A minibinder for a fungal dienelactone hydrolase domain

Let's begin with a tyrosine. It sits on an exposed strand of our target, a dienelactone hydrolase domain-containing protein from Pseudogymnoascus destructans, and offers both a backbone edge to pair with and a ring to pack against. Every structure here is modelled, and every effect on binding is a computer's judgment of that model, with nothing measured.

Here is the target: MQRYDYVVRNLKGEGLLDSGYLAHPSFITTDEFLAITKPVSIAASEIDSIFTQKNRYDAEKILIDLKIPFQINVYGGVDHGFALRADMSVQKNLYAMEDAFKQAVTWFENWL

And here is our starting binder, 74 residues long: DYWLVFAANKKGKFVPYFGDKEVYIEVTDDEEEEEEIIDEAVEELAEKLGDEEIKLAFRWLKELIKVLKKKKKR

The predicted pose of the binder on its target:
Amino acid sequence: MQRYDYVVRNLKGEGLLDSGYLAHPSFITTDEFLAITKPVSIAASEIDSIFTQKNRYDAEKILIDLKIPFQINVYGGVDHGFALRADMSVQKNLYAMEDAFKQAVTWFENWL
Amino acid sequence: DYWLVFAANKKGKFVPYFGDKEVYIEVTDDEEEEEEIIDEAVEELAEKLGDEEIKLAFRWLKELIKVLKKKKKR
Repeated sequence: MQRYDYVVRNLKGEGLLDSGYLAHPSFITTDEFLAITKPVSIAASEIDSIFTQKNRYDAEKILIDLKIPFQINVYGGVDHGFALRADMSVQKNLYAMEDAFKQAVTWFENWL
Repeated sequence: DYWLVFAANKKGKFVPYFGDKEVYIEVTDDEEEEEEIIDEAVEELAEKLGDEEIKLAFRWLKELIKVLKKKKKR
């Protein structure tokens, strides 16, 4: 079982999970996104060589077409890993981490 | 390469994912059992986490488990 796609694979119709949240995820293939049937929330960093702008645009397009509940936030000026690993004395990093945390809490409160 | 992923079901199963580590948590109403489950999950993840990341991991797990407890019906 590949570790980084376990959650995404279980957000499909017969998967074990009902709702999901992803912060600065790894690269996710279009086939992986196309299989999602459950609500999914994404917190993305603007500066990301892994979950790139193209990957993010592709994800948005697919999720719109699937017509499932979804949310995508893009935090300007922060890098991949900002939810766990960033200089929190910098205001934009602290804001993004705190807001991404609130995003996850609110998401599960409303879509689980 | 770091990512932060959470998924859950209405039966109280929670799958946190920090970087390349996966942890399975079943939600409980027993506060002592919950504390032990969170401590064990963070210890399992701690090999790749610094002190500040450990504090954030505790916070993420504790608060999201609270949400799942509210959603779990008896």

That tyrosine is the target's Y21. The binder's first strand pairs with the target from D18 to A23, while its second helix lies against the target helix bearing F101 and F108. A script picks the mutations, always in the binder, and each step is compared with the current lead, initially this starting design.

Step 1. Put simply, Y24F is predicted to leave binding about where it was. This position on the binder's third strand has no steady target contact with either ring, so removing the hydroxyl presumably costs little. We keep the tyrosine.

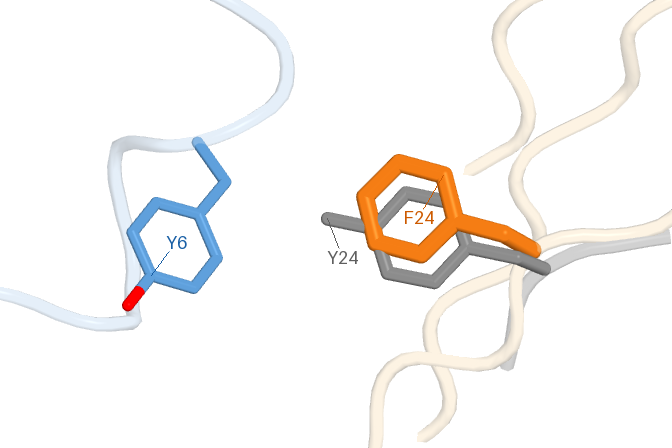
Y24F near target Y6, with the old side chain gray, the new one orange and target residues blue. Here and below, any dashes link polar atoms that lie close in one sampled model; only those that persist from model to model count as bonds in the text.

Step 2. Introduced into the current lead, A8I/L68R produces a predicted loss in binding. Binder A8 pairs its backbone with target D18 and S19 and packs against F108 and L112, while binder L68, on the second helix, only grazes target L112. The mutant cannot be placed with confidence, so crowding by the branched isoleucine is only a guess, and the arginine could equally be responsible.

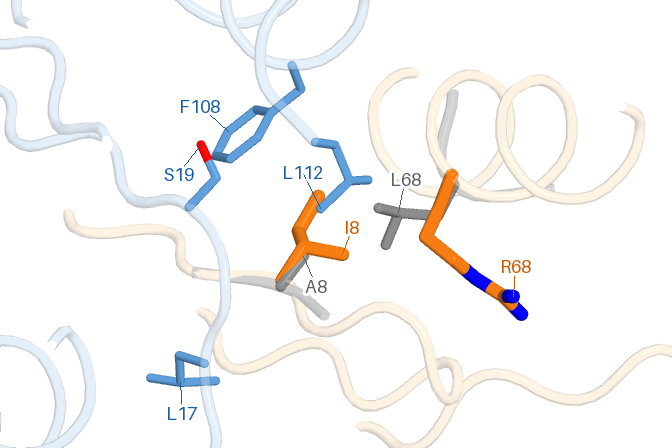
A8I/L68R with target L17, S19, F108 and L112.

Step 3. For E22L/W60R, the computed direction of binding is downward. On the binder's third strand, leucine touches target Y6 just as glutamate did. On its second helix, W60 lies against target Y21, F101 and A104; arginine keeps F101 and finds a salt bridge to E98, but lets go of the others. That looks like a poor exchange for a broad nonpolar ring, though the pair leaves the blame uncertain.

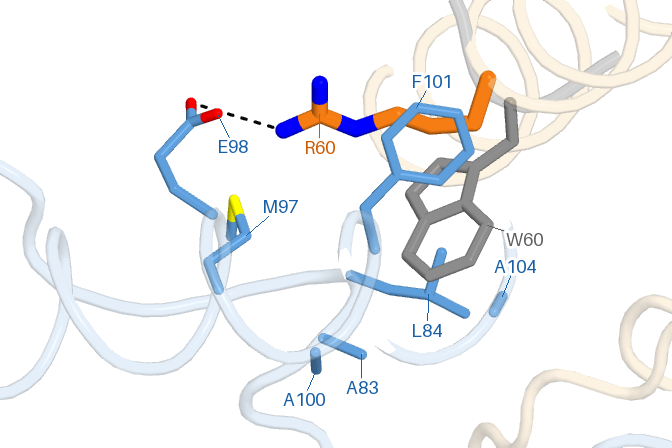
W60R with target E98, F101 and A104.

Step 4. If we make E52Q, the binder is expected to hold the target more strongly. The glutamate, on the second helix, has no steady contact, whereas glutamine hydrogen-bonds to the backbone of target L84 and A86. An amide can donate hydrogen bonds and a carboxylate cannot, which plausibly explains the gain. This becomes the current lead.

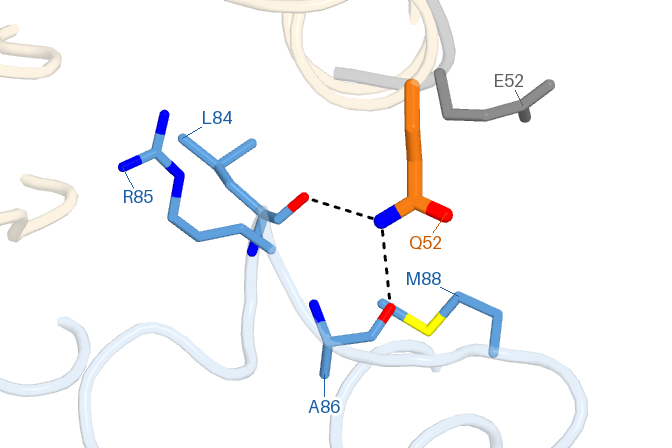
E52Q beside target L84, R85, A86 and M88.

Step 5. In short, F18H/K48L makes predicted binding much weaker. Binder F18, on the second strand, packs against target L84, and binder K48, in a loop, merely brushes target R85. Histidine is a more polar neighbor for a leucine, but the model finds no reliable placement for this mutant, and we cannot separate the mutations.

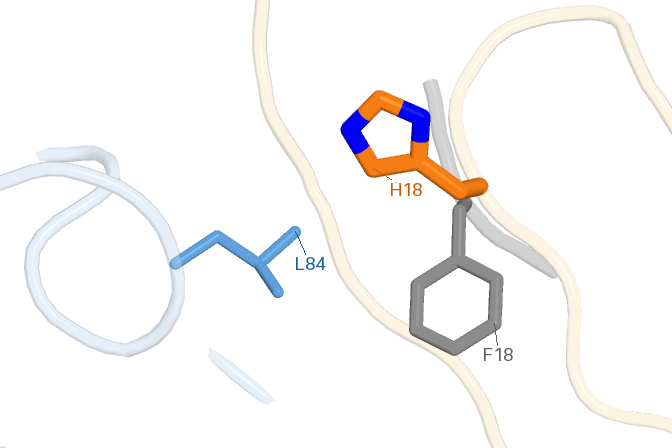
F18H with target L84.

Step 6. Applied to the current lead, E53N brings a loss in modelled binding. Binder E53, on the second helix, rests on target L84 and R85 and forms a salt bridge with that arginine. The shorter, neutral asparagine hardly reaches either, and neighboring binder Q52 loses its hydrogen bonds too. Charge, length or both could matter.

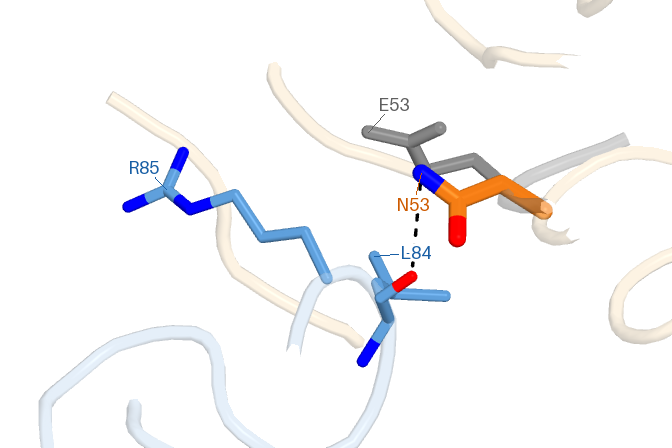
E53N with target L84 and R85.

Step 7. With V5P/E53F, predicted binding moves down. On the binder's first strand, proline trades valine's contacts with target Y6 and L22 for V7, and proline generally suits strands poorly. Phenylalanine still covers target L84 and R85, but the salt bridge disappears, along with binder Q52's hydrogen bonds. Either mutation could account for the result.

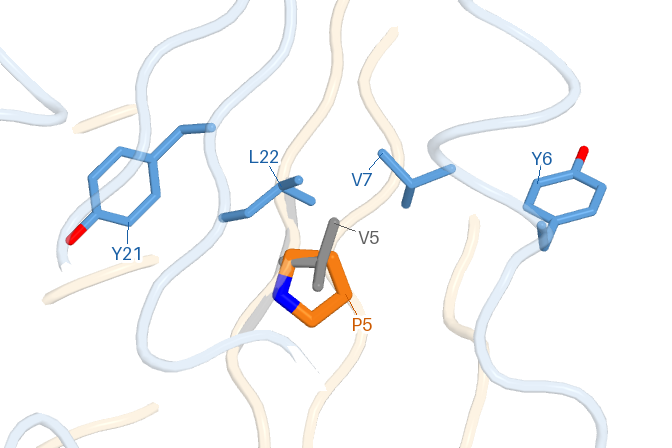
V5P with target Y6, V7, Y21 and L22.

Step 8. If the binder carries F6T, it is expected to bind less strongly. Threonine preserves the backbone pairing with target Y21 and still touches Y21 and F108. So the partners are the same, but a small polar side chain probably covers much less of those rings than phenylalanine does.

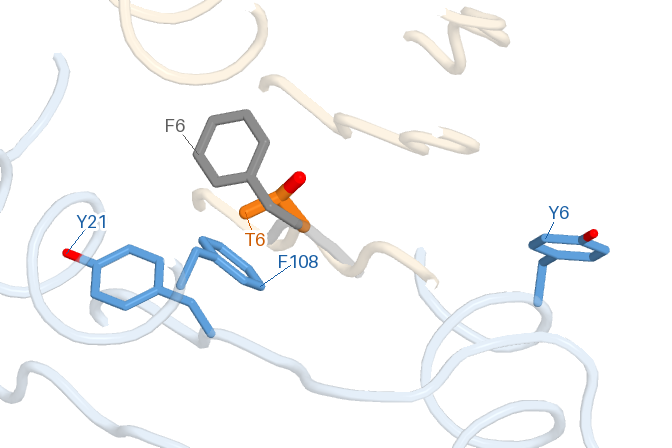
F6T with target Y6, Y21 and F108.

Step 9. Put simply, Y17E/E53Q makes this binder stick far more tightly in the prediction. On its second strand, Y17 touches target R3 and Y6; glutamate instead packs against V7, despite the like charge of nearby target D5. Binder Q53 gives up the salt bridge yet stays on target L84 and R85, suggesting that asparagine's trouble was reach. Binder L4 gains target A83, while binder Q52 loses its bond to L84. These contacts don't explain so large a gain, and neither mutation can claim it alone. Both go into the current lead.

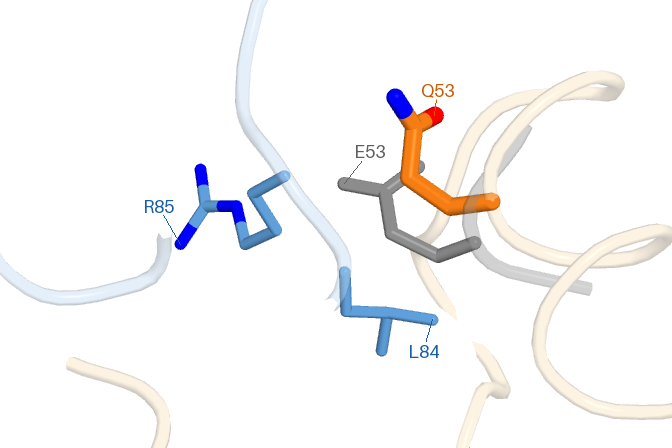
E53Q with target L84 and R85.

Step 10. Introduced into the current lead, Q52H produces essentially no change in predicted binding. By now the glutamine only skims target A86 and M88, and histidine just skims M88. Apparently the earlier hydrogen bonds no longer carry the interface. We stay with glutamine.

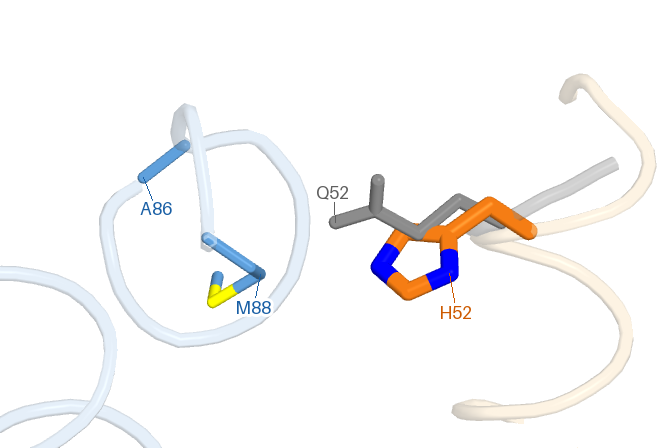
Q52H with target A86 and M88.

Step 11. For L49F/L56F, the computed direction is steeply downward. Binder position 49, in a loop, touches target L84 with either side chain. On the second helix, position 56 keeps target M97 but shifts from L84 to M88. Perhaps the rings are too bulky for the space around L84, though we can't say which matters more.

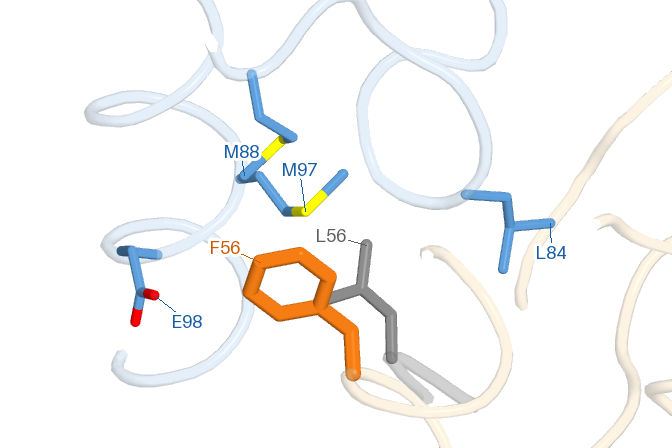
L56F with target L84, M88 and M97.

Step 12. If we make L4M/Q53N, we should expect weaker binding. On the binder's first strand, methionine keeps the pairing with target A23 and the packing on A23 and L84, but loses A83. Asparagine keeps target L84 and loses R85. That fits the idea that position 53 needs length, although methionine may share the cost.

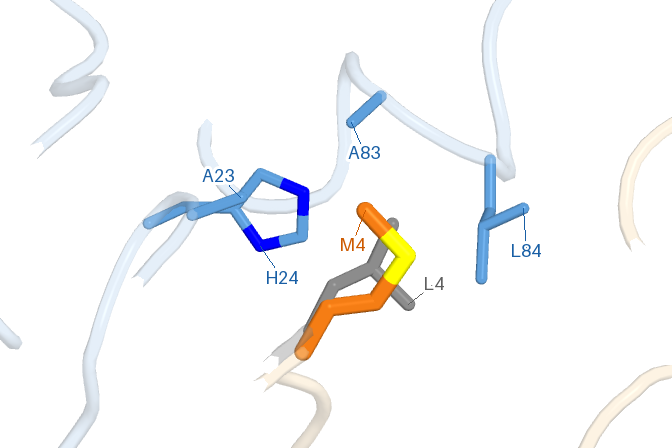
L4M with target A23, A83 and L84.

Step 13. In plain terms, W3Y/V5E tightens predicted binding. In the binder's opening loop, tyrosine retains tryptophan's contacts with target P25 and S26 and adds D5. Glutamate keeps valine's packing on target V7 and L22, though it brings another negative charge near D5. Meanwhile binder E17 gains hydrogen bonds to the backbone of target Y6 and V7, which may outweigh both the repulsion and binder L4's lost packing on target A83 and L84. The pair shares the credit and joins the current lead.

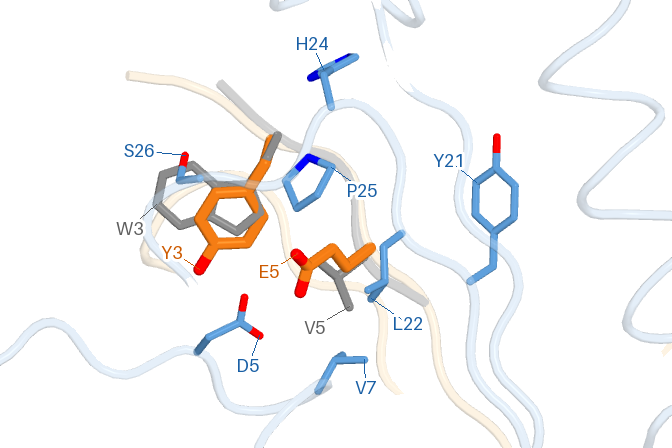
W3Y/V5E with target D5, V7, L22, P25 and S26.

Step 14. Placed in the current lead, W60L produces a large predicted loss. The tryptophan spans target Y21, F101 and A104, and now also hydrogen-bonds to the backbone of A83. Leucine retains only F101. Here the position is tested alone, and being nonpolar seems insufficient: the site appears to want the ring's breadth, and perhaps its NH.

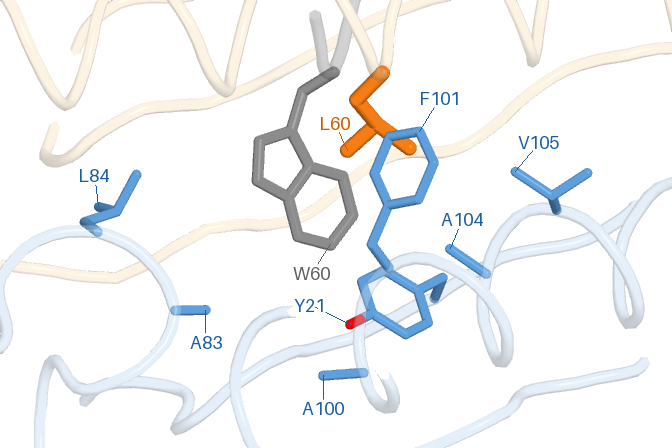
W60L with target Y21, A83, F101 and A104.

Step 15. With E5A/R59Q, modelled binding heads sharply down. Alanine still touches target V7 and L22 and removes a like charge near D5. On the binder's second helix, R59 forms a salt bridge with target E98 and lies against F101, while glutamine makes no steady contact. Losing the arginine is the likelier cause, but it isn't isolated.

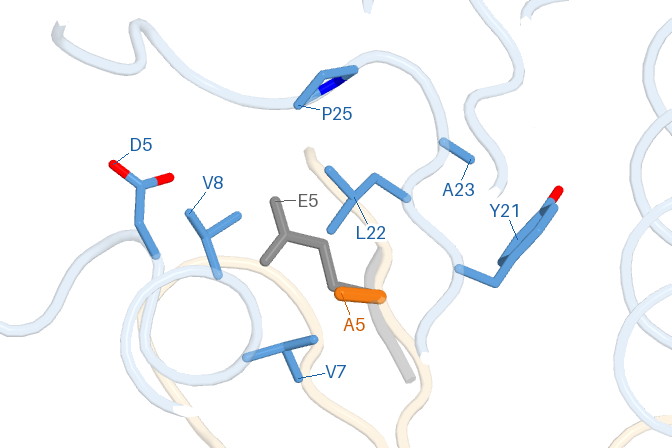
E5A with target D5, V7 and L22.

Step 16. If the binder takes F6L/G50S, it is predicted to bind less strongly. Loop position 50 has no steady target contact either way. Leucine keeps the pairing with target Y21 and touches Y21 and F108, but binder W60 loses its bond to target A83. As with threonine, a smaller side chain may fill this spot less well, though serine could also disturb the loop.

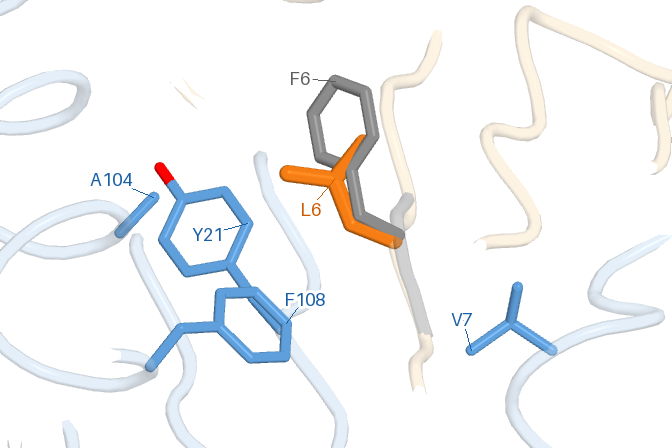
F6L with target Y21, A104 and F108.

Step 17. Put simply, L56A/W60L loosens predicted binding a great deal. Alanine keeps target L84 but no longer reaches M97. Leucine touches target F101 and A104, without tryptophan's contact with Y21 or its bond to A83. Since W60L alone is already very costly, we learn little about the alanine.

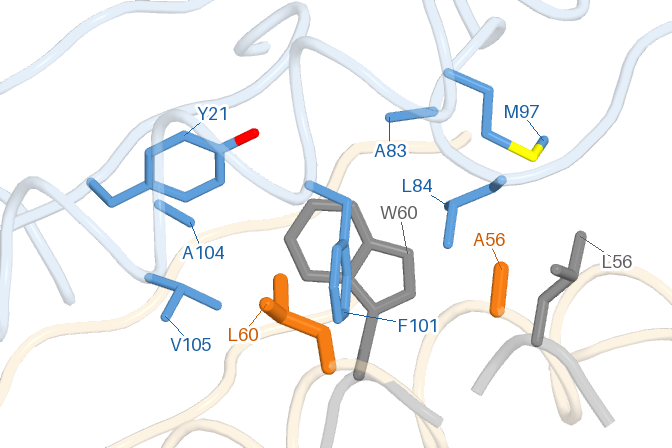
L56A/W60L with target Y21, A83, L84, M97, F101 and A104.

Step 18. Introduced into the current lead, D1R/A8L produces a large loss in computed binding. At the binder's tip, D1 forms a salt bridge with target R3, hydrogen-bonds to S26 and H80, and touches I50. Arginine exchanges all that for packing on F27. Leucine keeps alanine's pairing and packing partners, so the charge reversal is the more visible suspect, although extra bulk at position 8 may contribute.

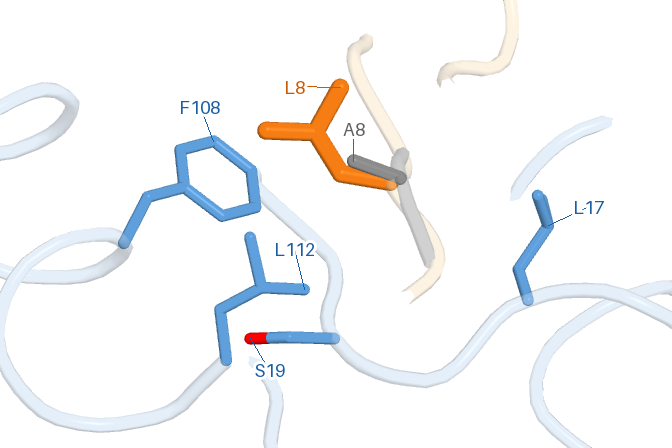
A8L with target L17, S19, F108 and L112.

Step 19. For E35N, predicted binding goes steeply downward. This position on the binder's first helix has no steady target contact before or after. Elsewhere, binder Y3, A7 and V15 lose touch with target D5, V7 and Y6, respectively, while a few other contacts appear. Asparagine may suit the helix less well, but the contacts don't really explain the drop.

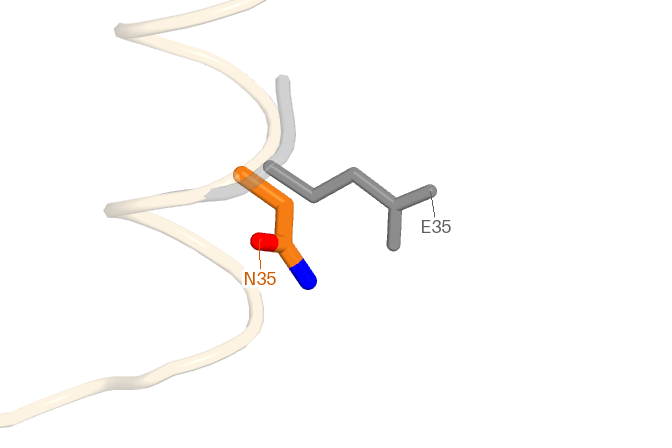
E35N, with no target residue close enough to be drawn.

So the best design overall comes from step 13. It carries W3Y/V5E/Y17E/E52Q/E53Q, has a confidently modelled interface, and is predicted to bind far better than the start.

Here is its sequence: DYYLEFAANKKGKFVPEFGDKEVYIEVTDDEEEEEEIIDEAVEELAEKLGDQQIKLAFRWLKELIKVLKKKKKR

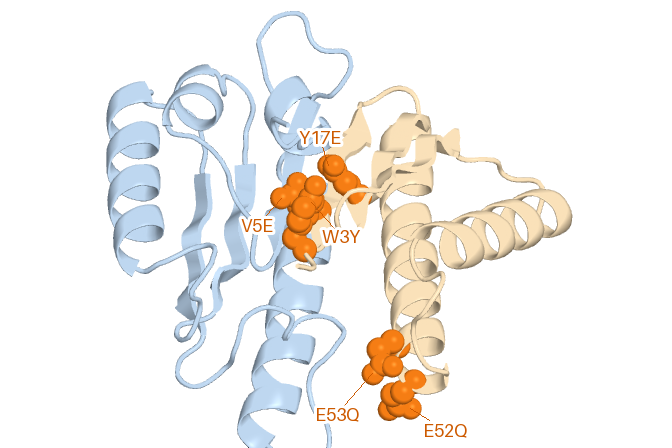
The final complex, with the target pale blue, the binder pale orange and side chains that differ from the start as orange spheres.

What, then, does this target want? The predictions favor a strand paired along target D18 to A23, with large aromatics at the center: binder F6 against target Y21 and F108, and binder W60 across target Y21, F101 and A104. Around target L84 and R85, they favor glutamine's reach at binder position 53, with no salt bridge required, while position 52 accepts glutamine or histidine.

The remaining preferences come from paired mutations and are less certain. The predictions favor keeping binder D1 opposite target R3, binder R59 opposite target E98, a small residue at binder position 8, and binder F18, L49 and L56 around target L84. Near the target's N-terminus, they favor binder Y3, E5 and E17 in combination, despite the nearby acid. They argue against shrinking the central aromatics, shortening position 53, putting proline in the pairing strand, or assuming that a residue away from the interface, such as binder E35, is free to change.